# Fitting a nanobody to a helical face of FliS

A protein surface that mixes charged and greasy side chains poses a double problem. A binder must cover the hydrophobic groups while giving nearby charges partners that repay the water they lose. The site studied here, a helical face of the flagellar secretion chaperone FliS from Clostridia, was such a surface, and the binder was a 115-residue nanobody. Nothing was measured experimentally: all structures and binding effects were computational predictions.

Target sequence: MADVNPYQAYLQNTVMMANHKELPALLYDGVLKFLGRAQKAIEAGEVPAAHEALIRAQEIINHLHATLDRNYEISADLAAIYEYCLRRLAEANLKKDAAIVAEVAELIKDLASTWRQAMARVGTNGAASGGS

Starting nanobody: QVQLQESGGGLVQAGGSLRLSCAVSGITVSTYRMYWYRQAPGKQRELVAIIFLEGSTNYADSAKGRFTISRDNTKNTVYLQMDNLKPEDTAVYYCNAKRRGVSYWGQGTQVTVSS

In silico complex, binder last:
């Protein structure tokens, strides 16, 4: 049986600001951009470029982690996922291991997709001009 | 067909232990993030533990030091070892598998801890 979508509850109560509801999805896209750059740089043997791209991705994930509202249970899941991603990307950077970068990229794609689905539902409740 | 079947719940005295099992068919547990959640009467469902694809784990503060999530890939099964149980651990415990765009839930198993 379907339970209430925890991302939707989170958005309705803690993240929904007039100008900020799209921000987490945009940040996920930024992570994916830098992870893609890192994968290409690792495959090309371009160590400084791989390093910089991985650092940029980790900085975005650190921001996502730091801005979580810890009063909601979904925040514990997101925090654990962000902590995992940071750990794995540090390992990928040390080893220059593109497979680890790909693993983290898949996880971030999952989060971005889930977030956009939840945002679409909340947006239709508050849409003024696009209501049908 | 994907199925997650929890077992191992029951009634236990405070301070006791239980081991929950989540037998999984239709997917390979090592390719999913595997979770335990719980929901007490009148409360929201809360995360208890995660085991990630590479085997590292994460725990809610209420579970740290007392609960251990583990995975047996040959049996396609996830476990939650619960030690030093307290009455506030009383809840229905759910197994959950998540991967890109997919979330599968078990039916839950009741854990009741008497004082």
């Amino acid at each position: 049986m379907a339970d209430v979508n925890p991302y939707q509850a989170y958005l309705q109560n803690t993240v929904m600001m007039a100008n900020h509801k799209e921000l987490p999805a945009l940040l996920y896209d930024g992570v994916l951009k830098f992870l893609g750059r890192a994968q290409k740089a690792i495959e090309a043997g371009e160590v400084p470029a791989a390093h910089e791209a991985l650092i940029r991705a980790q900085e975005i994930i650190n921001h996502l982690h730091a801005t979580l509202d810890r009063n909601y249970e979904i925040s514990a899941d997101l925090a654990a996922i962000y902590e995992y991603c940071l750990r794995r990307l540090a390992e990928a950077n040390l080893k220059k291991d593109a497979a680890i970068v790909a693993e983290v990229a898949e996880l971030i794609k999952d989060l971005a997709s889930t977030w956009r689905q939840a945002m679409a539902r909340v947006g239709t409740n508050g849409a003024a001009s696009g209501g049908s | 067909q994907v199925q997650l079947q929890e077992s191992g719940g029951g009634l236990v005295q405070a301070g006791g232990s239980l081991r929950l099992s989540c037998a999984v068919s239709g997917i390979t547990v090592s390719t999913y993030r595997m979770y335990w959640y719980r929901q007490a009467p009148g409360k929201q469902r809360e995360l208890v533990a995660i085991i990630f694809l590479e085997g590292s784990t994460n725990y809610a503060d209420s579970a740290k030091g007392r609960f251990t999530i583990s995975r047996d890939n040959t049996k396609n099964t996830v476990y939650l070892q619960m030690d030093n149980l307290k009455p506030e651990d009383t809840a229905v415990y759910y197994c959950n598998a998540k991967r890109r765009g997919v979330s599968y839930w078990g039916q839950g198993t009741q854990v009741t801890v008497s004082s």

Residues are numbered sequentially along each chain, without an antibody numbering scheme. In the starting model, binder Y35 in CDR1 met target D77, and framework L47 lay against target A76. CDR2 reached target A80, E83, Y84, R87 and R88, while R100 in CDR3 engaged target E106 and D110. Each round mutated the baseline, meaning the best design up to that point.

## Round 1: Y35→M and F52→W

Computationally, the binder carrying Y35→M and F52→W bound less well than the baseline. Y35 had hydrogen-bonded to target D77, and F52 in CDR2 had rested on target A80 and Y84. Methionine lacks the hydroxyl and tryptophan needs more room, but the variant could not be placed reliably, and neither mutation could be blamed alone.

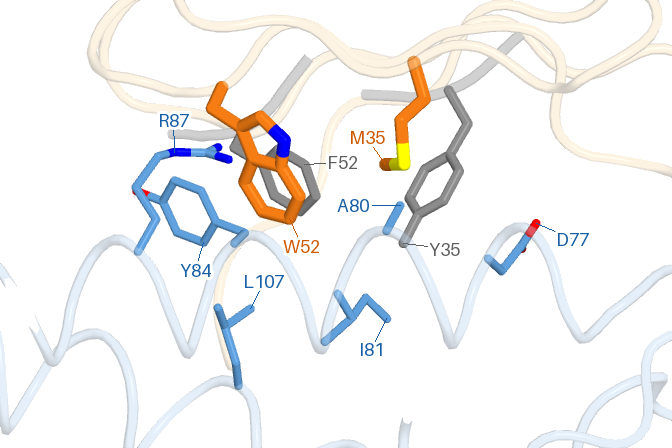
Y35→M and F52→W near target D77, A80 and Y84, with old side chains in gray, new ones in orange and target residues in blue. Here and below, any dashes link polar atoms that lie close in one sampled model; the description keeps to bonds found in a majority of the models.

## Round 2: F52→L and E54→Y

In a word, the prediction for F52→L with E54→Y was worse. Binder E54, also in CDR2, had lain against target Y84 and R88. The pair removed a ring at one position and replaced a charge with a ring at the other. No trustworthy binding geometry emerged to show which mattered.

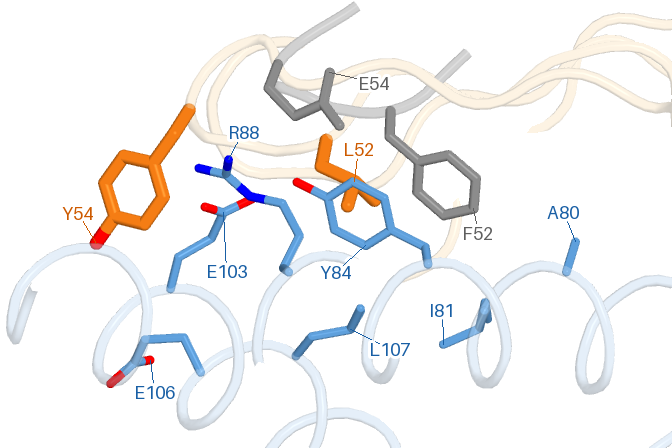
F52→L and E54→Y with target A80, Y84, R88 and L107.

## Round 3: E54→K

E54→K was predicted to come out ahead of the baseline. The lysine left target Y84 and R88 to lie against target E103, and a positive charge plausibly suited that acidic neighbor, although no salt bridge was modelled.

The surrounding interface also shifted. Binder F52 reached target L107, S56 settled against target Y84, and the T57 backbone took over from S56 in hydrogen-bonding to target R87. Binder N58 lost its hydrogen bond to target E83, and R100 its salt bridge to target E106, so the gain may have reflected the whole rearrangement. K54 was carried forward.

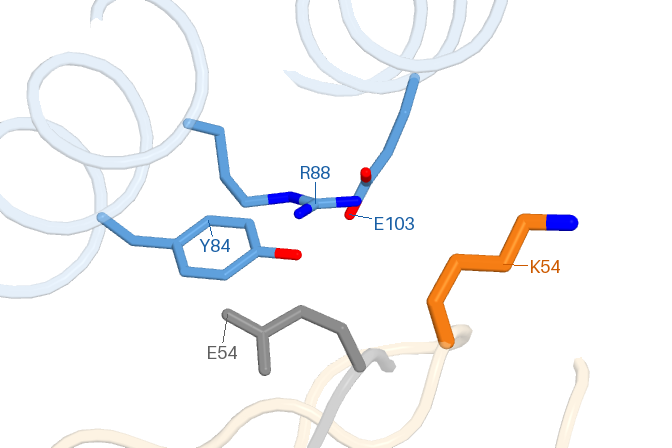
E54→K with target Y84, R88 and E103.

## Round 4: Y35→W and F52→A

The pairing of Y35→W with F52→A was a large regression in predicted binding. In the baseline, binder F52 covered target I81, Y84 and L107, a patch that alanine is too small to span. Tryptophan at 35 could not be expected to reproduce tyrosine's hydrogen bond to target D77. Both explanations remained conjectures, since the complex was not modelled with confidence.

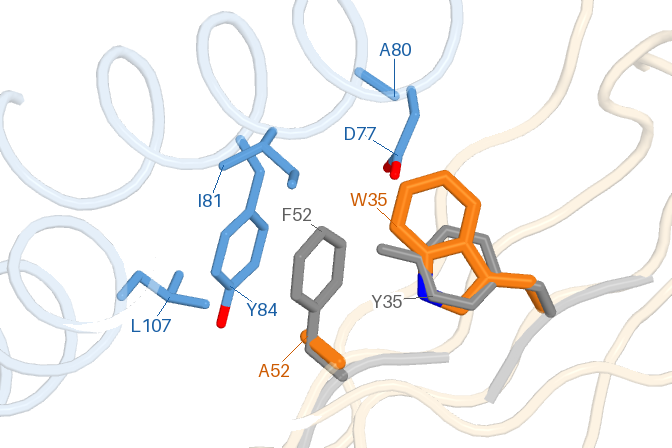
Y35→W and F52→A laid onto the earlier design's pose, near target D77, I81, Y84 and L107.

## Round 5: F52→L and R100→P

The binder was altered by F52→L and R100→P, and its predicted grip loosened greatly. Binder R100 had made a backbone hydrogen bond to target D110; proline has no amide hydrogen to donate and also constrains the loop. Leucine again removed the ring at 52. With no dependable pose, the two effects could not be separated.

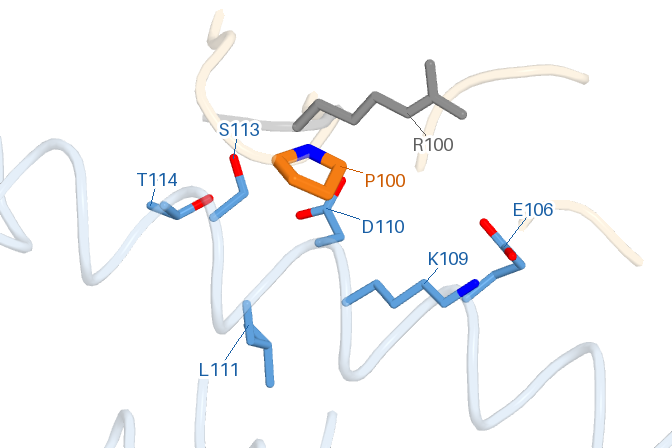
R100→P laid onto the earlier design's pose, near target E106, D110 and T114.

## Round 6: S56→G

Following S56→G, computed binding was greatly enhanced. The CDR2 serine had pressed on target Y84, whereas glycine only grazed it, and binder N58 gained a hydrogen bond to the backbone of target A80. Removing the side chain may have relieved crowding or let the loop adopt a conformation more accessible to glycine. G56 joined K54 in the baseline.

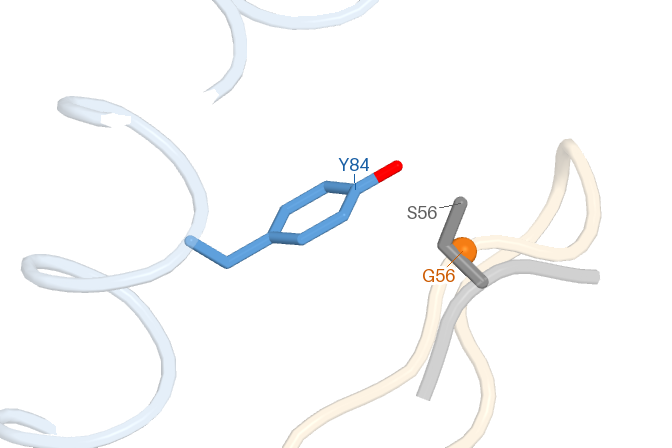
S56→G beside target Y84.

## Round 7: Y35→R

Computationally, the binder carrying Y35→R compared very unfavorably with the baseline. Arginine replaced tyrosine's hydrogen bond and packing with a salt bridge to target D77, and binder R100 gained another to target D110. However, binder K98 lost its own bridge to D77, and binder R33 came off target I81. The arginine apparently displaced an existing partner of the aspartate and disturbed the packing nearby.

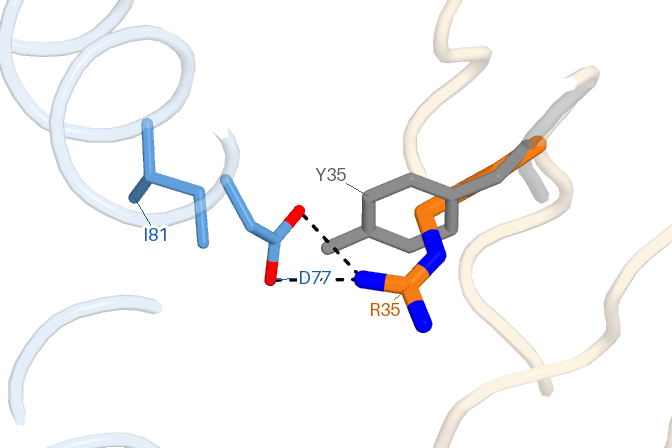
Y35→R with target D77 and I81.

## Round 8: F52→M

The one-word verdict predicted for F52→M was worse. Methionine kept contact with target I81 and Y84 but lost L107. As a single mutation, this suggested that hydrophobicity was not enough: the broad, rigid ring seemed to span the patch better than a flexible chain.

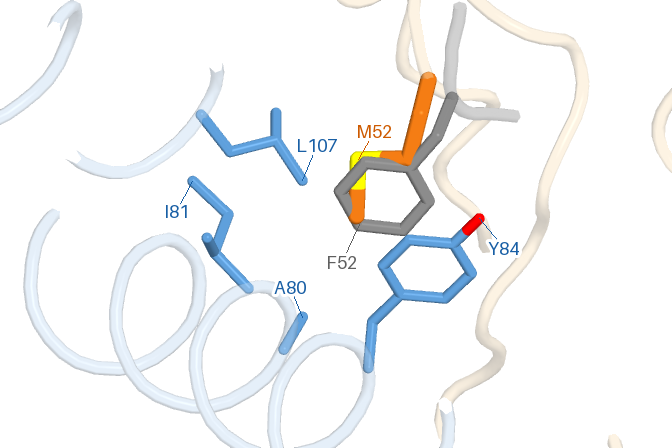
F52→M with target I81, Y84 and L107.

## Round 9: T31→N and G56→S

Together, T31→N and G56→S were expected to fall far behind the baseline. Binder position 31, in CDR1, made no lasting target contact with either residue. The restored serine packed against target Y84 and even hydrogen-bonded to it. Round 6 had isolated the preference for glycine, so serine was the likely cause despite its added contacts, although an effect of N31 could not be excluded.

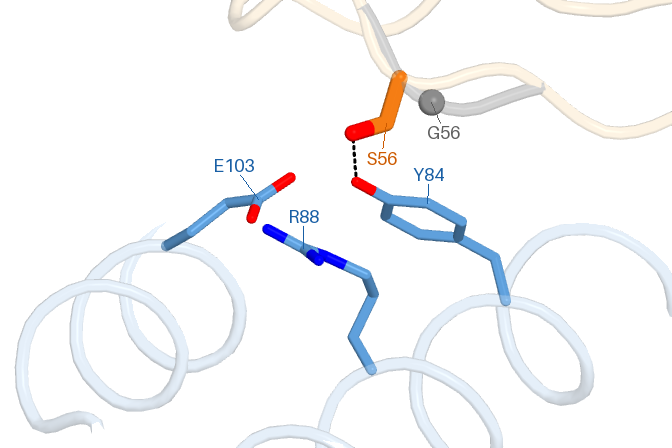
G56→S with target Y84, R88 and E103.

## Round 10: Y35→A

Y35→A marked a large predicted regression from the baseline. Alanine no longer held target D77. Binder R33 formed a salt bridge to that aspartate and lost target L107, while binder K98 still touched D77 but no longer bridged to it. Together with round 7, this suggested that tyrosine both bound D77 and kept its basic neighbors in productive positions.

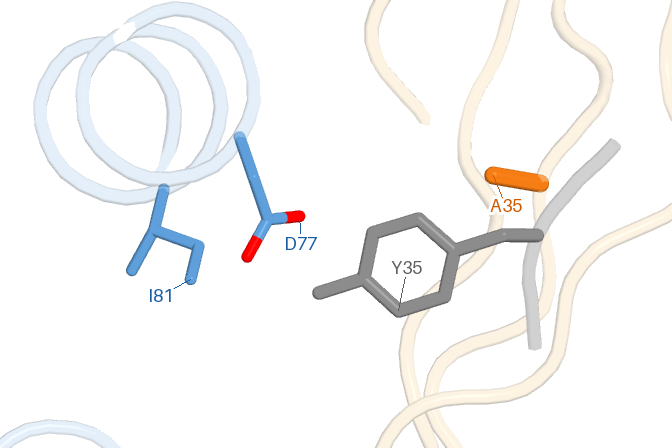
Y35→A with target D77 and I81.

## Round 11: S103→E

The binder was changed by S103→E, and its modelled grip stayed about as it was. This CDR3 serine had touched target S132 at the C-terminus, whereas glutamate merely brushed target P6 near the N-terminus. Both contacts lay outside the main helical site and apparently counted for little. The serine was retained.

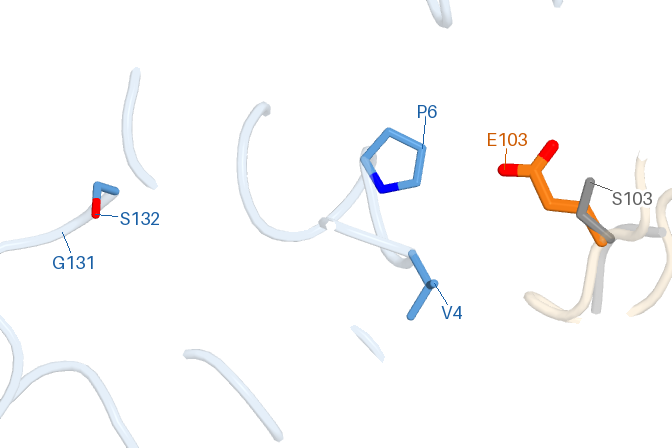
S103→E with target P6 and S132.

## Round 12: N96→K

Following N96→K, predicted binding was reduced. The asparagine, at the base of CDR3, had made no persistent target contact. Lysine formed a salt bridge to target D77, but binder R33 lost its packing on target L107. With binder Y35 and K98 already serving D77 in the baseline, another cation probably added too little to offset that disturbance.

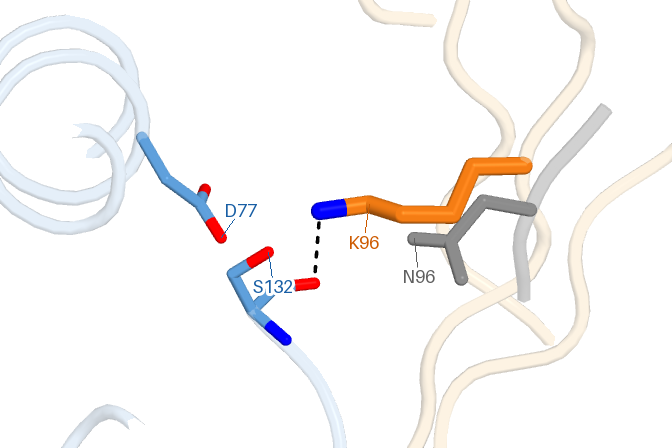
N96→K with target D77 and S132.

## Round 13: S103→A

Computationally, the binder carrying S103→A bound comparably to the baseline. Alanine gave up the contact with target S132 and found no stable replacement. As in round 11, that contact appeared dispensable, and the baseline stood.

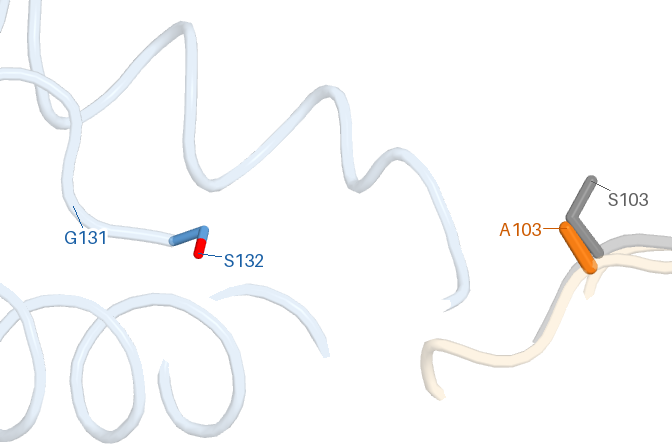
S103→A with target G131 and S132.

## Round 14: L53→P and N58→Y

For L53→P with N58→Y, both in CDR2, the prediction in a word was better. Binder N58 had hydrogen-bonded to target E83, R87 and the A80 backbone. Tyrosine kept a hydrogen bond to E83 and traded the others for packing on A80 and E83, offering both a polar tip and a broad surface.

Position 53 had no sustained target contact before or after, though proline may have stiffened the loop. Neither mutation was tried alone, so the credit could not be divided, and both were carried forward.

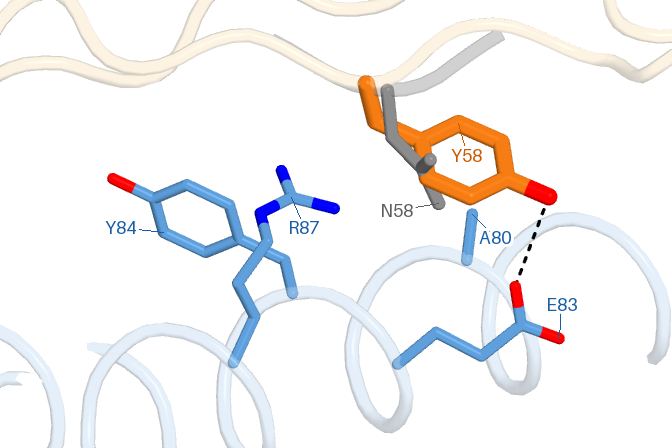
N58→Y with target A80, E83, Y84 and R87.

## Round 15: F52→K

F52→K was predicted to finish far behind the baseline. It replaced the ring covering target I81, Y84 and L107 with a flexible, charged chain, and no convincing complex was obtained. Burying a charge on that hydrophobic patch would probably be costly, and lysine also lacked the shape that round 8 had pointed to.

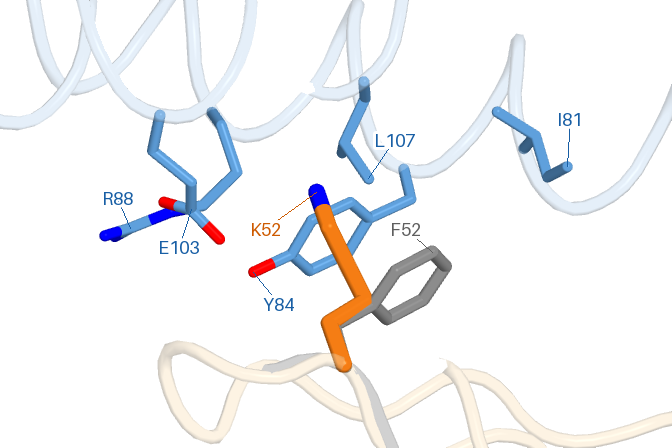
F52→K laid onto the earlier design's pose, near target I81, Y84 and L107.

## What this target wants from a binder

The best design was that of round 14, carrying L53→P, E54→K, S56→G and N58→Y. It was predicted to bind far better than the starting nanobody, with a confidently modelled interface.

Final nanobody: QVQLQESGGGLVQAGGSLRLSCAVSGITVSTYRMYWYRQAPGKQRELVAIIFPKGGTYYADSAKGRFTISRDNTKNTVYLQMDNLKPEDTAVYYCNAKRRGVSYWGQGTQVTVSS

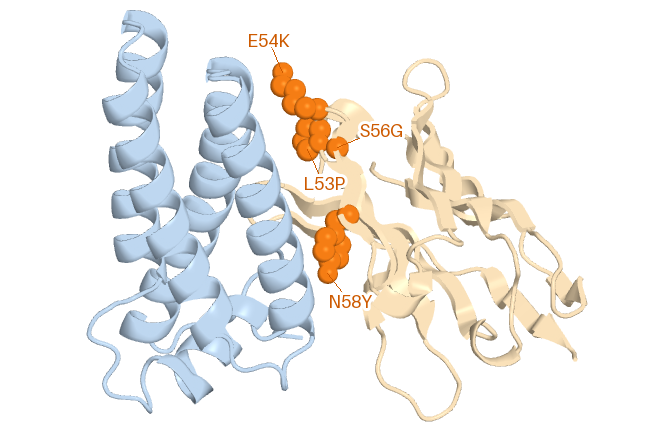
The final complex, with the target in pale blue, the binder in pale orange and side chains that differ from the start as orange spheres.

The predictions favored phenylalanine at binder position 52, across target I81, Y84 and L107, and tyrosine at 35, against target D77. Around these anchors they favored lysine at 54 beside target E103 and glycine at 56 beside target Y84. Tyrosine at 58, on target A80 and E83, was favored in combination with proline at 53. Binder position 103 tolerated both substitutions tried.

Other contacts in the final model were not tested individually. Binder R33 packed on target I81 and L107 and formed a salt bridge to D110, while K98 bridged to target D77. Framework Y37 and R45 met target E73, and the backbones of binder T57, R100 and G101 hydrogen-bonded to target R87, D110 and T114, respectively.

The predictions argued against replacing either aromatic anchor, restoring serine at 56 or crowding target D77 with extra cations. On this surface, a new salt bridge or hydrogen bond did not by itself improve computed binding, and designs that preserved the hydrophobic packing were favored.